The target is the RRM domain of human RNA exonuclease 5.

Target sequence: GSIYLSGVSETFKEQLLQEPRLFLGLEAVILPKDLKSGKQKKYCFLKFKSFGSAQQALNILTGKDWKLKGRHALTPRHLH

Starting nanobody, numbered sequentially along the chain: QVQLQESGGGLVQAGGSLRLSCAASEHSGNIYQVGWFRQAPGKEREFVAAIYIIKGKLYYADSVKGRFTISRDNAKRTQYLQMSSLKPEDTAVYYCAAQVKDDSYTPTEYKIYWGQGTQVTVSS

Computed backbone of the complex, before any changes:
Amino acid sequence: GSIYLSGVSETFKEQLLQEPRLFLGLEAVILPKDLKSGKQKKYCFLKFKSFGSAQQALNILTGKDWKLKGRHALTPRHLH
Amino acid sequence: QVQLQESGGGLVQAGGSLRLSCAASEHSGNIYQVGWFRQAPGKEREFVAAIYIIKGKLYYADSVKGRFTISRDNAKRTQYLQMSSLKPEDTAVYYCAAQVKDDSYTPTEYKIYWGQGTQVTVSS
Repeated sequence: GSIYLSGVSETFKEQLLQEPRLFLGLEAVILPKDLKSGKQKKYCFLKFKSFGSAQQALNILTGKDWKLKGRHALTPRHLH
Repeated sequence: QVQLQESGGGLVQAGGSLRLSCAASEHSGNIYQVGWFRQAPGKEREFVAAIYIIKGKLYYADSVKGRFTISRDNAKRTQYLQMSSLKPEDTAVYYCAAQVKDDSYTPTEYKIYWGQGTQVTVSS
């Protein structure tokens, strides 16, 4: 399962390493970039091994400690 | 696909030391972060230590600060966990992890890979 998150910082992918409840089920962090500027967007997608892991992560990340906005979502993916 | 192999686990008396190693396979790509986690029986896996490779920044769980040291040999693609002043509470399976940047797709993916674990047992 995958989730969409908005309001993420540039250091978000590093911060996830320190939260085992999120990191254990995590398969990938997907960080879109603005095509013109090359800068990281302020939203991302997280891929998890299961829907249950994704739901747990959504509860944690939208809760009082992280206060992000998010939802279940399909990940965008294009092979170059 | 990145493969990680841990070694160096074993049985040690309290107060003792061990050095764990984790080697990444050839063709492991662009490793962005590496870390160690541990899991004691009946408990959730917890963070131990990590290196954010680009900036060389080190992170430690409070429970291991001053006793454990994470390091990396970039030429060997190997990370280490030097454990000192070991306590029975440090008994766990220790897992190596790596976050690898994958530019094969747009948007970029930072994929997570795990080793299989190595047992550390600290007797009193």

All structures, and all verdicts on whether binding rises, falls or holds, are computed rather than measured.

Q: The first trial changes the binder's Q to A at position 33 (CDR1) and P to A at position 107 (CDR3). Q33 lies against target E14 and L17, and P107 against target I30, P32 and P76. What happens?

A: The variant comes out ahead in the prediction and becomes the parent sequence, the basis for further replacements. A33 has no steady contact and A107 only grazes the target. The binder shifts, pairing its K55 with target E14 and setting its Q99 against target F23. The smaller side chains may permit a better overall fit.

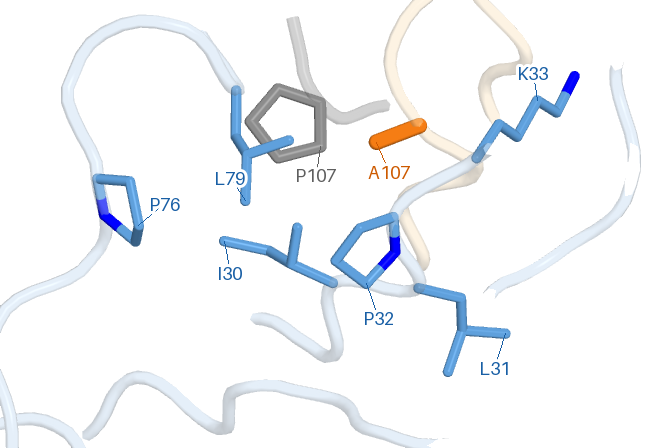
P to A at position 107 near target I30, P32 and P76, with the old side chain gray, the new orange and target residues blue. Only one of the repeated predictions is pictured each time, with dashes for its possible hydrogen bonds; the text counts only contacts that most of the models share.

Q: What about Y to L at position 52, Y to F at position 59 and T to S at position 108? In CDR2, Y52 contacts target L17 and Q18, and Y59 hydrogen-bonds to that Q18. T108 hydrogen-bonds to target Q40 and the L31 backbone.

A: Predicted binding is much stronger, and all three replacements are kept. L52 rests on target E14, F59 rests on target Q18, and S108 preserves the backbone bond. Less polar side chains may sit better against this helix, though no single replacement can take the credit.

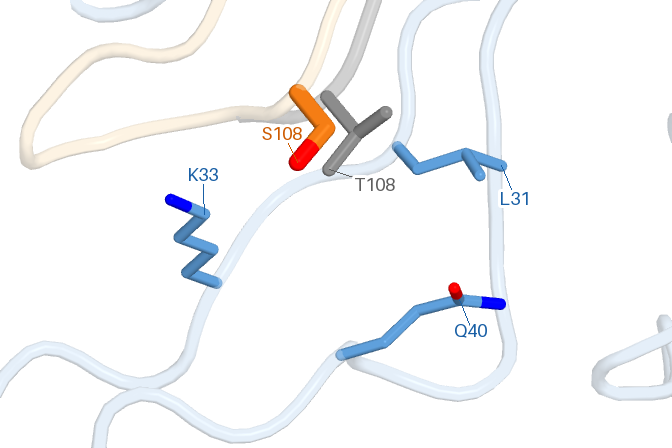
T to S at position 108, with target L31, K33 and Q40.

Q: Binder F59 touches target Q18. In CDR3, Y110 lies against target K13 and L31, and I112 against target F23, L26 and E27. How do F to M at position 59, Y to L at position 110 and I to F at position 112 fare?

A: They underperform greatly in silico. M59 and L110 keep similar partners, but position 112 loses its backbone bond to target E27, and the framework leaves target L24. Phenylalanine may be too bulky here, and losing the tyrosine ring could also matter.

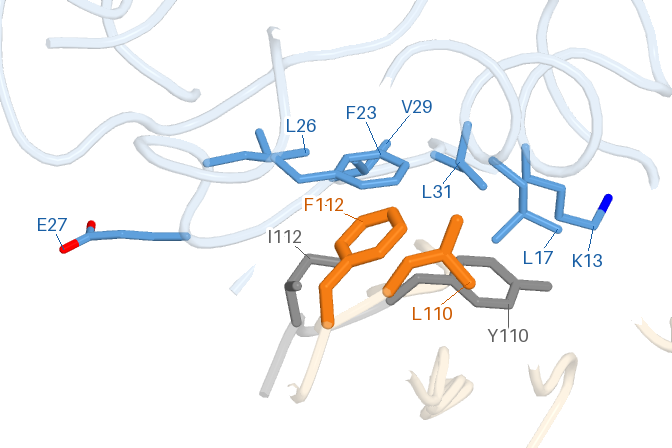
Y to L at position 110 and I to F at position 112, with target K13, F23, E27 and L31.

Q: Binder Y110 also forms a backbone bond with target V29, while binder F59 meets target Q18. What follows from F to Y at position 59 and Y to G at position 110?

A: The design falls far behind in the prediction. No reliable bound arrangement emerges, so there are no contacts to interpret. Glycine plausibly removes important packing and loosens the stretch that pairs with the target's strand.

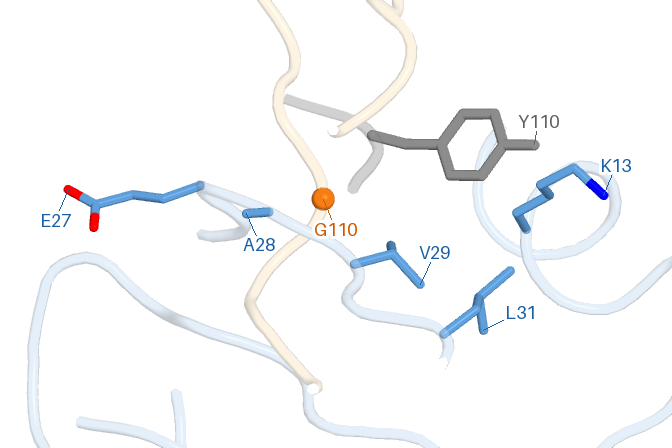
Y to G at position 110, overlaid on the parent's pose, with target K13, V29 and L31.

Q: In CDR1, Y32 leans on target K13 and E14 and hydrogen-bonds to the latter, which binder L52 also touches. What do Y to D at position 32 and L to G at position 52 do?

A: Predicted binding is much weaker. D32 forms a salt bridge with target K13, but G52 makes no lasting contact, and binder Q99 leaves target L17 and F23. The new charge pair apparently cannot offset the lost packing.

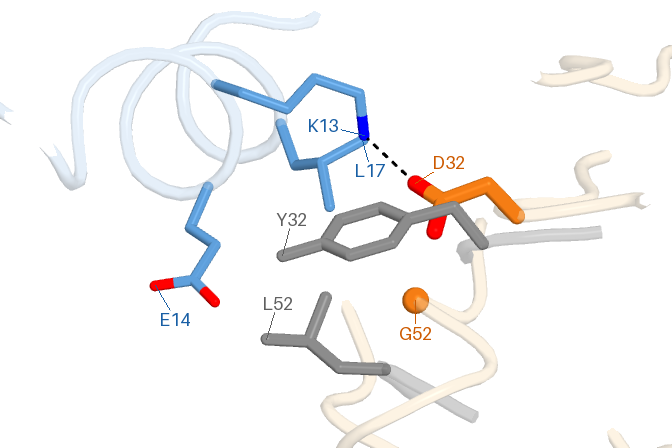
Y to D at position 32 and L to G at position 52, with target K13, E14 and L17.

Q: This trial combines L to Y at position 52 with T to E at position 106. L52 touches target E14, while T106, in CDR3, meets target L79 and bonds to the target backbone at K33 and H78. How does it compare?

A: It underperforms the parent sequence in silico. Y52 reaches target L17 and bonds to the E14 backbone, while binder Q99 loses that L17. E106 keeps the bond to target K33 but only rests against H78. Tyrosine may disturb neighboring packing, though the two effects are not separated.

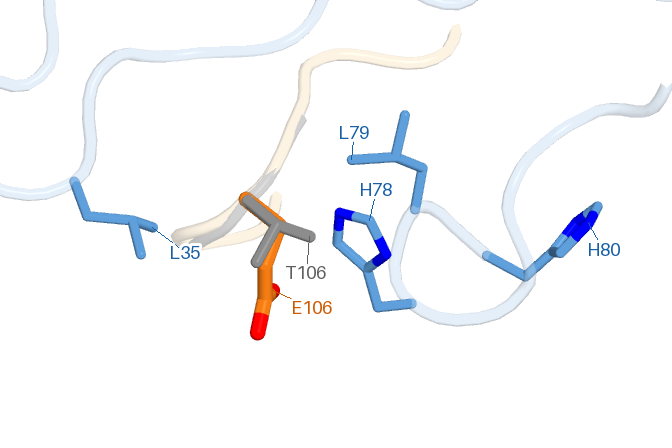
T to E at position 106, with target L35, H78, L79 and H80.

Q: Binder Y32 contacts target K13 and E14, and binder L52 shares that E14. What comes of Y to W at position 32 and L to P at position 52?

A: The pair comes out far behind in the prediction. W32 touches only target K13, P52 has no stable partner, and binder K55 loses its salt bridge to target E14. Proline may distort CDR2, adding to the losses around that glutamate.

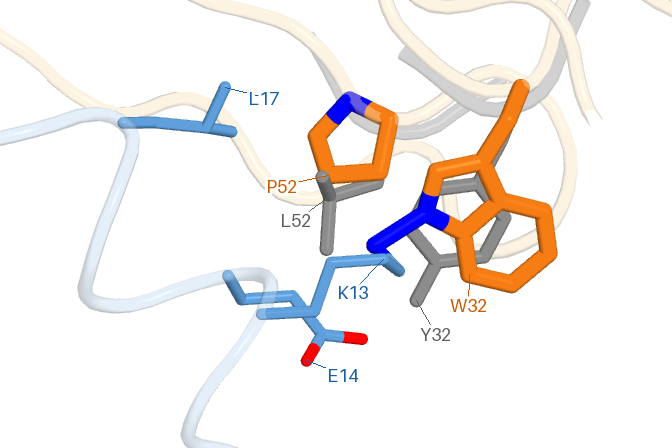
Y to W at position 32 and L to P at position 52, with target K13, E14 and L17.

Q: In CDR2, K55 pairs with target E14, while A97, at the base of CDR3, just brushes target F23. What is the effect of K to E at position 55 and A to L at position 97?

A: Predicted binding is weaker. L97 settles against target F23, but E55 puts a negative charge beside target E14, which loses binder Y32. Repulsion probably outweighs the added packing, even though binder K57 takes over the salt bridge.

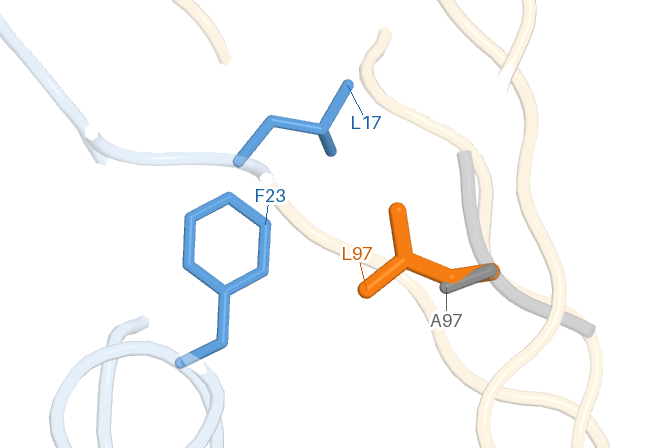
A to L at position 97, with target L17 and F23.

Q: Binder F59 rests on target Q18. Binder Q99 touches target L17 and F23 and bonds to the K13 backbone. How do F to Y at position 59 and Q to M at position 99 perform?

A: They outperform the parent sequence in silico and are carried forward. Y59 spans target E14 and Q18, while M99 keeps only target F23. Methionine may suit this hydrophobic patch better than a polar amide does, although either replacement could contribute.

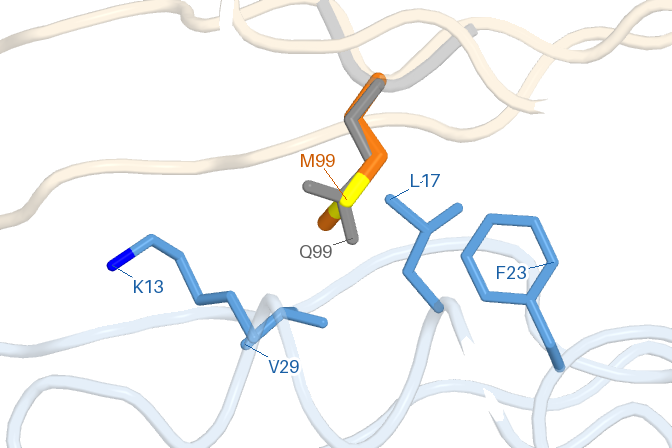
Q to M at position 99, with target K13, L17, F23 and V29.

Q: Binder Y32 still engages target K13 and E14, and D103, in CDR3, forms a salt bridge with target K33. What about Y to P at position 32 with D to N at position 103?

A: Much weaker binding is predicted. P32 loses steady contact, neutral N103 scarcely reaches target K33, and binder F37 and A50 come away from target L17. Losing two attachment points together may unsettle the hydrophobic center.

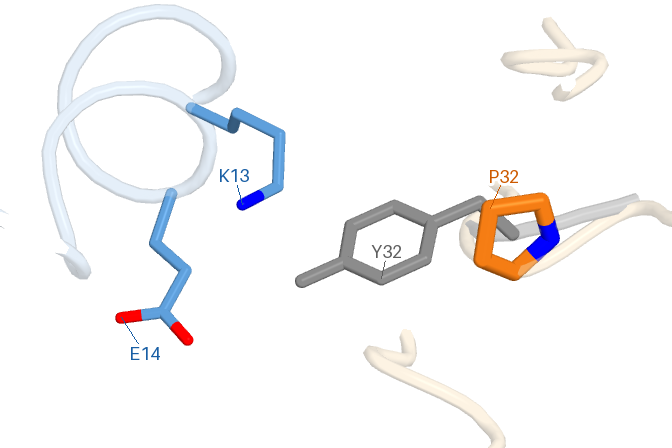
Y to P at position 32, with target K13 and E14.

Q: Consider A to F at position 50, D to W at position 103 and A to G at position 107. A50, in CDR2, touches target L17, D103 pairs with target K33, and A107 skims target I30 through K33. What results?

A: In silico, the variant underperforms by a wide margin. F50 adds contact with target Q18 and G107 stays peripheral, but W103 finds no steady partner, and binder S104 loses its bond to target K33. Releasing that lysine is a plausible cost, as is crowding at position 50.

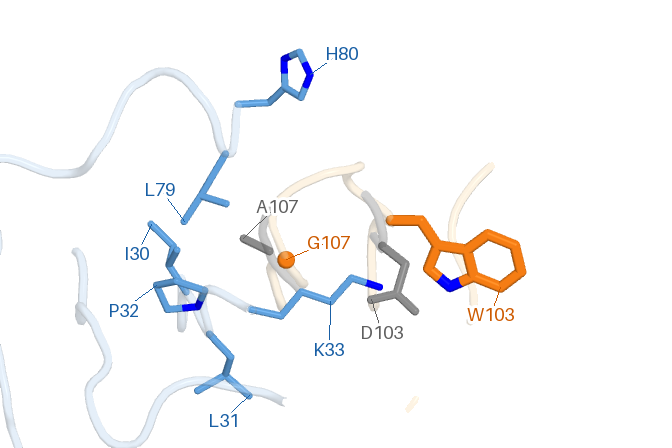
A to G at position 107 and D to W at position 103, with target P32, K33 and L79.

Q: Binder L52 meets target E14, binder E109 lies on target A28 and I30, and binder I112 covers target F23, L26 and E27. How do L to Y at position 52, E to V at position 109 and I to T at position 112 compare?

A: They come out behind in the prediction. Y52 again reaches target L17, V109 retains only target I30, and T112 adds hydrogen bonds to the target backbone at L26 and E27. Those bonds may not repay putting a polar group on a hydrophobic patch, and the other replacements could share the cost.

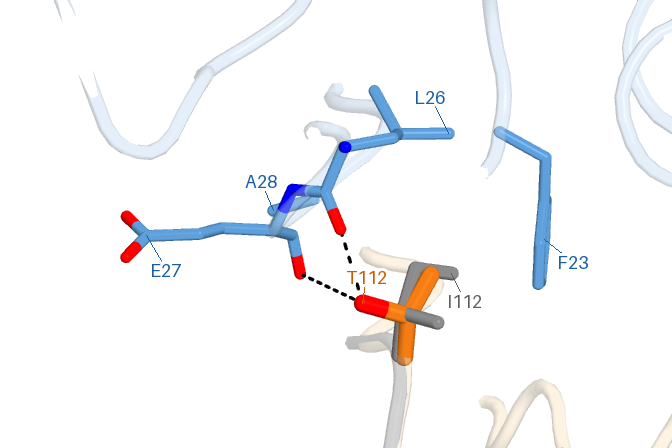
I to T at position 112, with target F23, L26, E27 and A28.

Q: Binder Y32 sits against target K13 and E14, while Y105, in CDR3, lightly touches target K33 and L35. What happens with Y to D at position 32 and Y to F at position 105?

A: Predicted binding is about the same, and the parent sequence stays. D32 forms a salt bridge with target K13, and F105 remains marginal. The charge pair seems able to substitute for the ring, suggesting that glycine at position 52 was the main problem in the earlier D32 trial, although the parent differed.

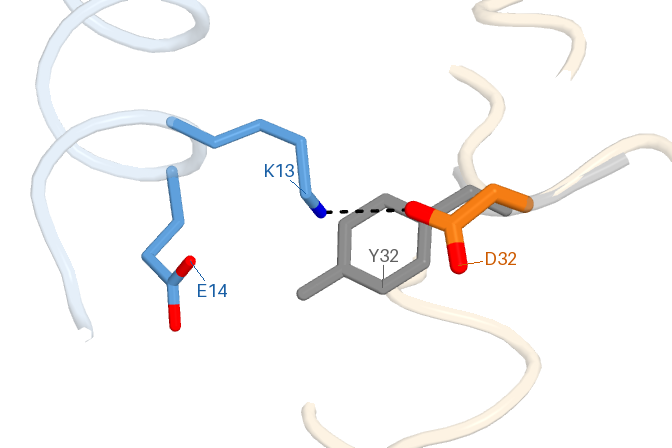
Y to D at position 32, with target K13 and E14.

Q: This trial makes T to E at position 106, E to T at position 109 and K to R at position 111. T106 touches target L35 and bonds to the K33 backbone, E109 covers target A28 and I30, and K111 grazes target E27 and A28. What is the result?

A: The variant draws roughly level in the prediction and is not adopted. E106 preserves the backbone bond, while T109 and R111 make only glancing contact. These side chains probably matter less than the backbone carrying them.

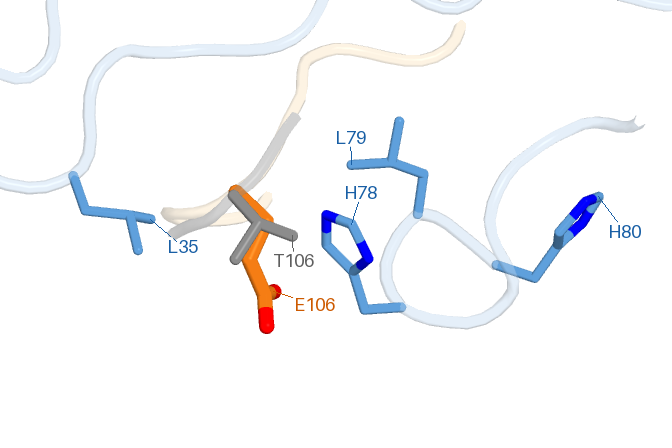
T to E at position 106, shown with target L35 and H78 through H80.

Q: Binder Y59 lies on target E14 and Q18, binder S104 has a backbone hydrogen bond with target K33, and binder Y105 brushes target K33 and L35. What do Y to F at position 59, S to D at position 104 and Y to H at position 105 do?

A: Performance in silico is essentially unchanged, so the parent sequence is retained. All three positions keep their contacts. The hydroxyl at position 59 thus looks dispensable, which hints that M99 drove the earlier gain.

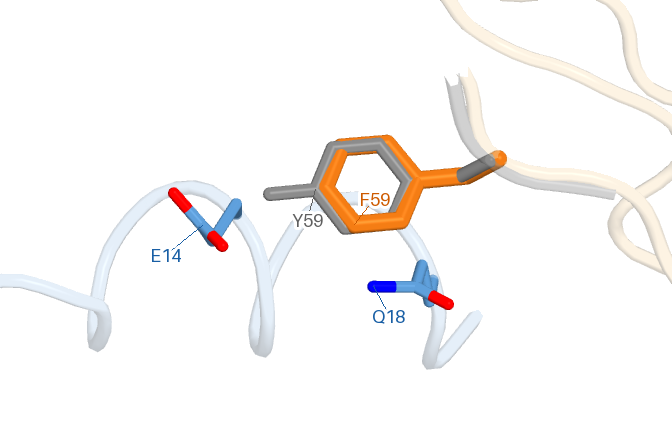
Y to F at position 59, with target E14 and Q18.

Q: Binder A107 skims target I30 through K33, and binder I112 nestles against target F23, L26 and E27. How do A to L at position 107 and I to L at position 112 fare?

A: They land far behind in the prediction. L107 gains packing against target I30 and L79, and L112 keeps its backbone bond while shifting its packing from target E27 to A28. Elsewhere, binder F47 loses target P20 and binder Y59 loses target E14. The local contacts do not explain the drop, though the altered shapes might tilt the binder.

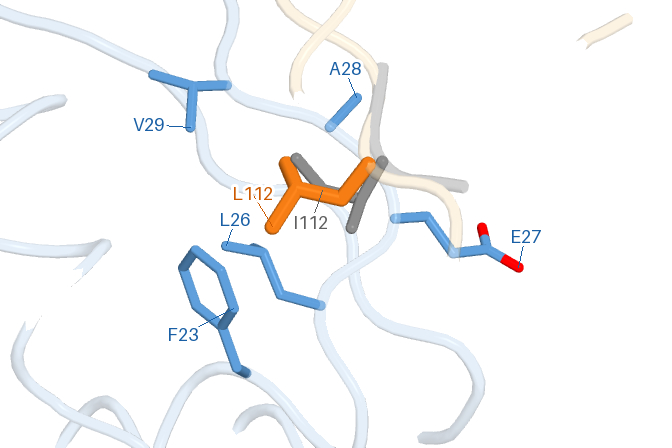
I to L at position 112, with target F23, L26, E27 and A28.

The best design comes from the ninth trial and is far ahead of the start in the prediction. It carries A33, L52, M99, A107 and S108, with position 59 back at its original tyrosine.

Final sequence: QVQLQESGGGLVQAGGSLRLSCAASEHSGNIYAVGWFRQAPGKEREFVAAILIIKGKLYYADSVKGRFTISRDNAKRTQYLQMSSLKPEDTAVYYCAAMVKDDSYTASEYKIYWGQGTQVTVSS

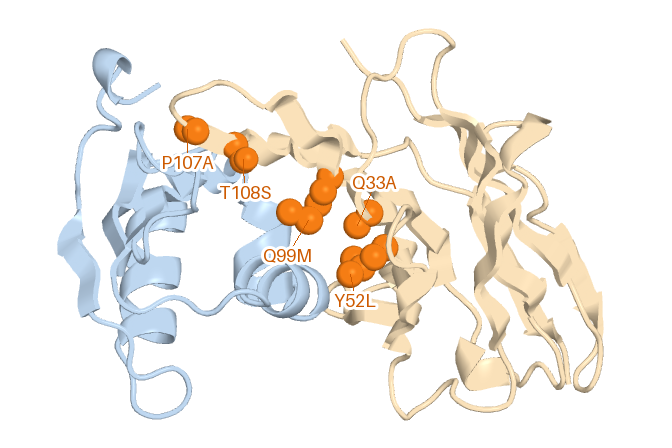
The final complex, with the target pale blue, the binder pale orange and side chains that differ from the start as orange spheres.

The predictions favor a binder that covers target L17, P20, F23 and L24 with hydrophobic side chains, here framework F37, F47 and W114 together with A50, M99 and I112. They also favor a CDR3 whose backbone at positions 106, 108, 110 and 112 pairs with target K33, L31, V29 and E27, respectively.

Because replacements come in groups, individual preferences remain inferences. The better-scoring binders have leucine at 52, an aromatic ring at 59, tyrosine at 110, isoleucine at 112 and alanine at 33 and 107. Position 32 accepts tyrosine or aspartate against target K13, aspartate at 103 suits target K33, and positions 104 to 106, 109 and 111 tolerate some variation. The predictions argue against glycine, proline or tyrosine at 52, proline at 32, glycine at 110, negative charge at 55, and added bulk at 50 or 107.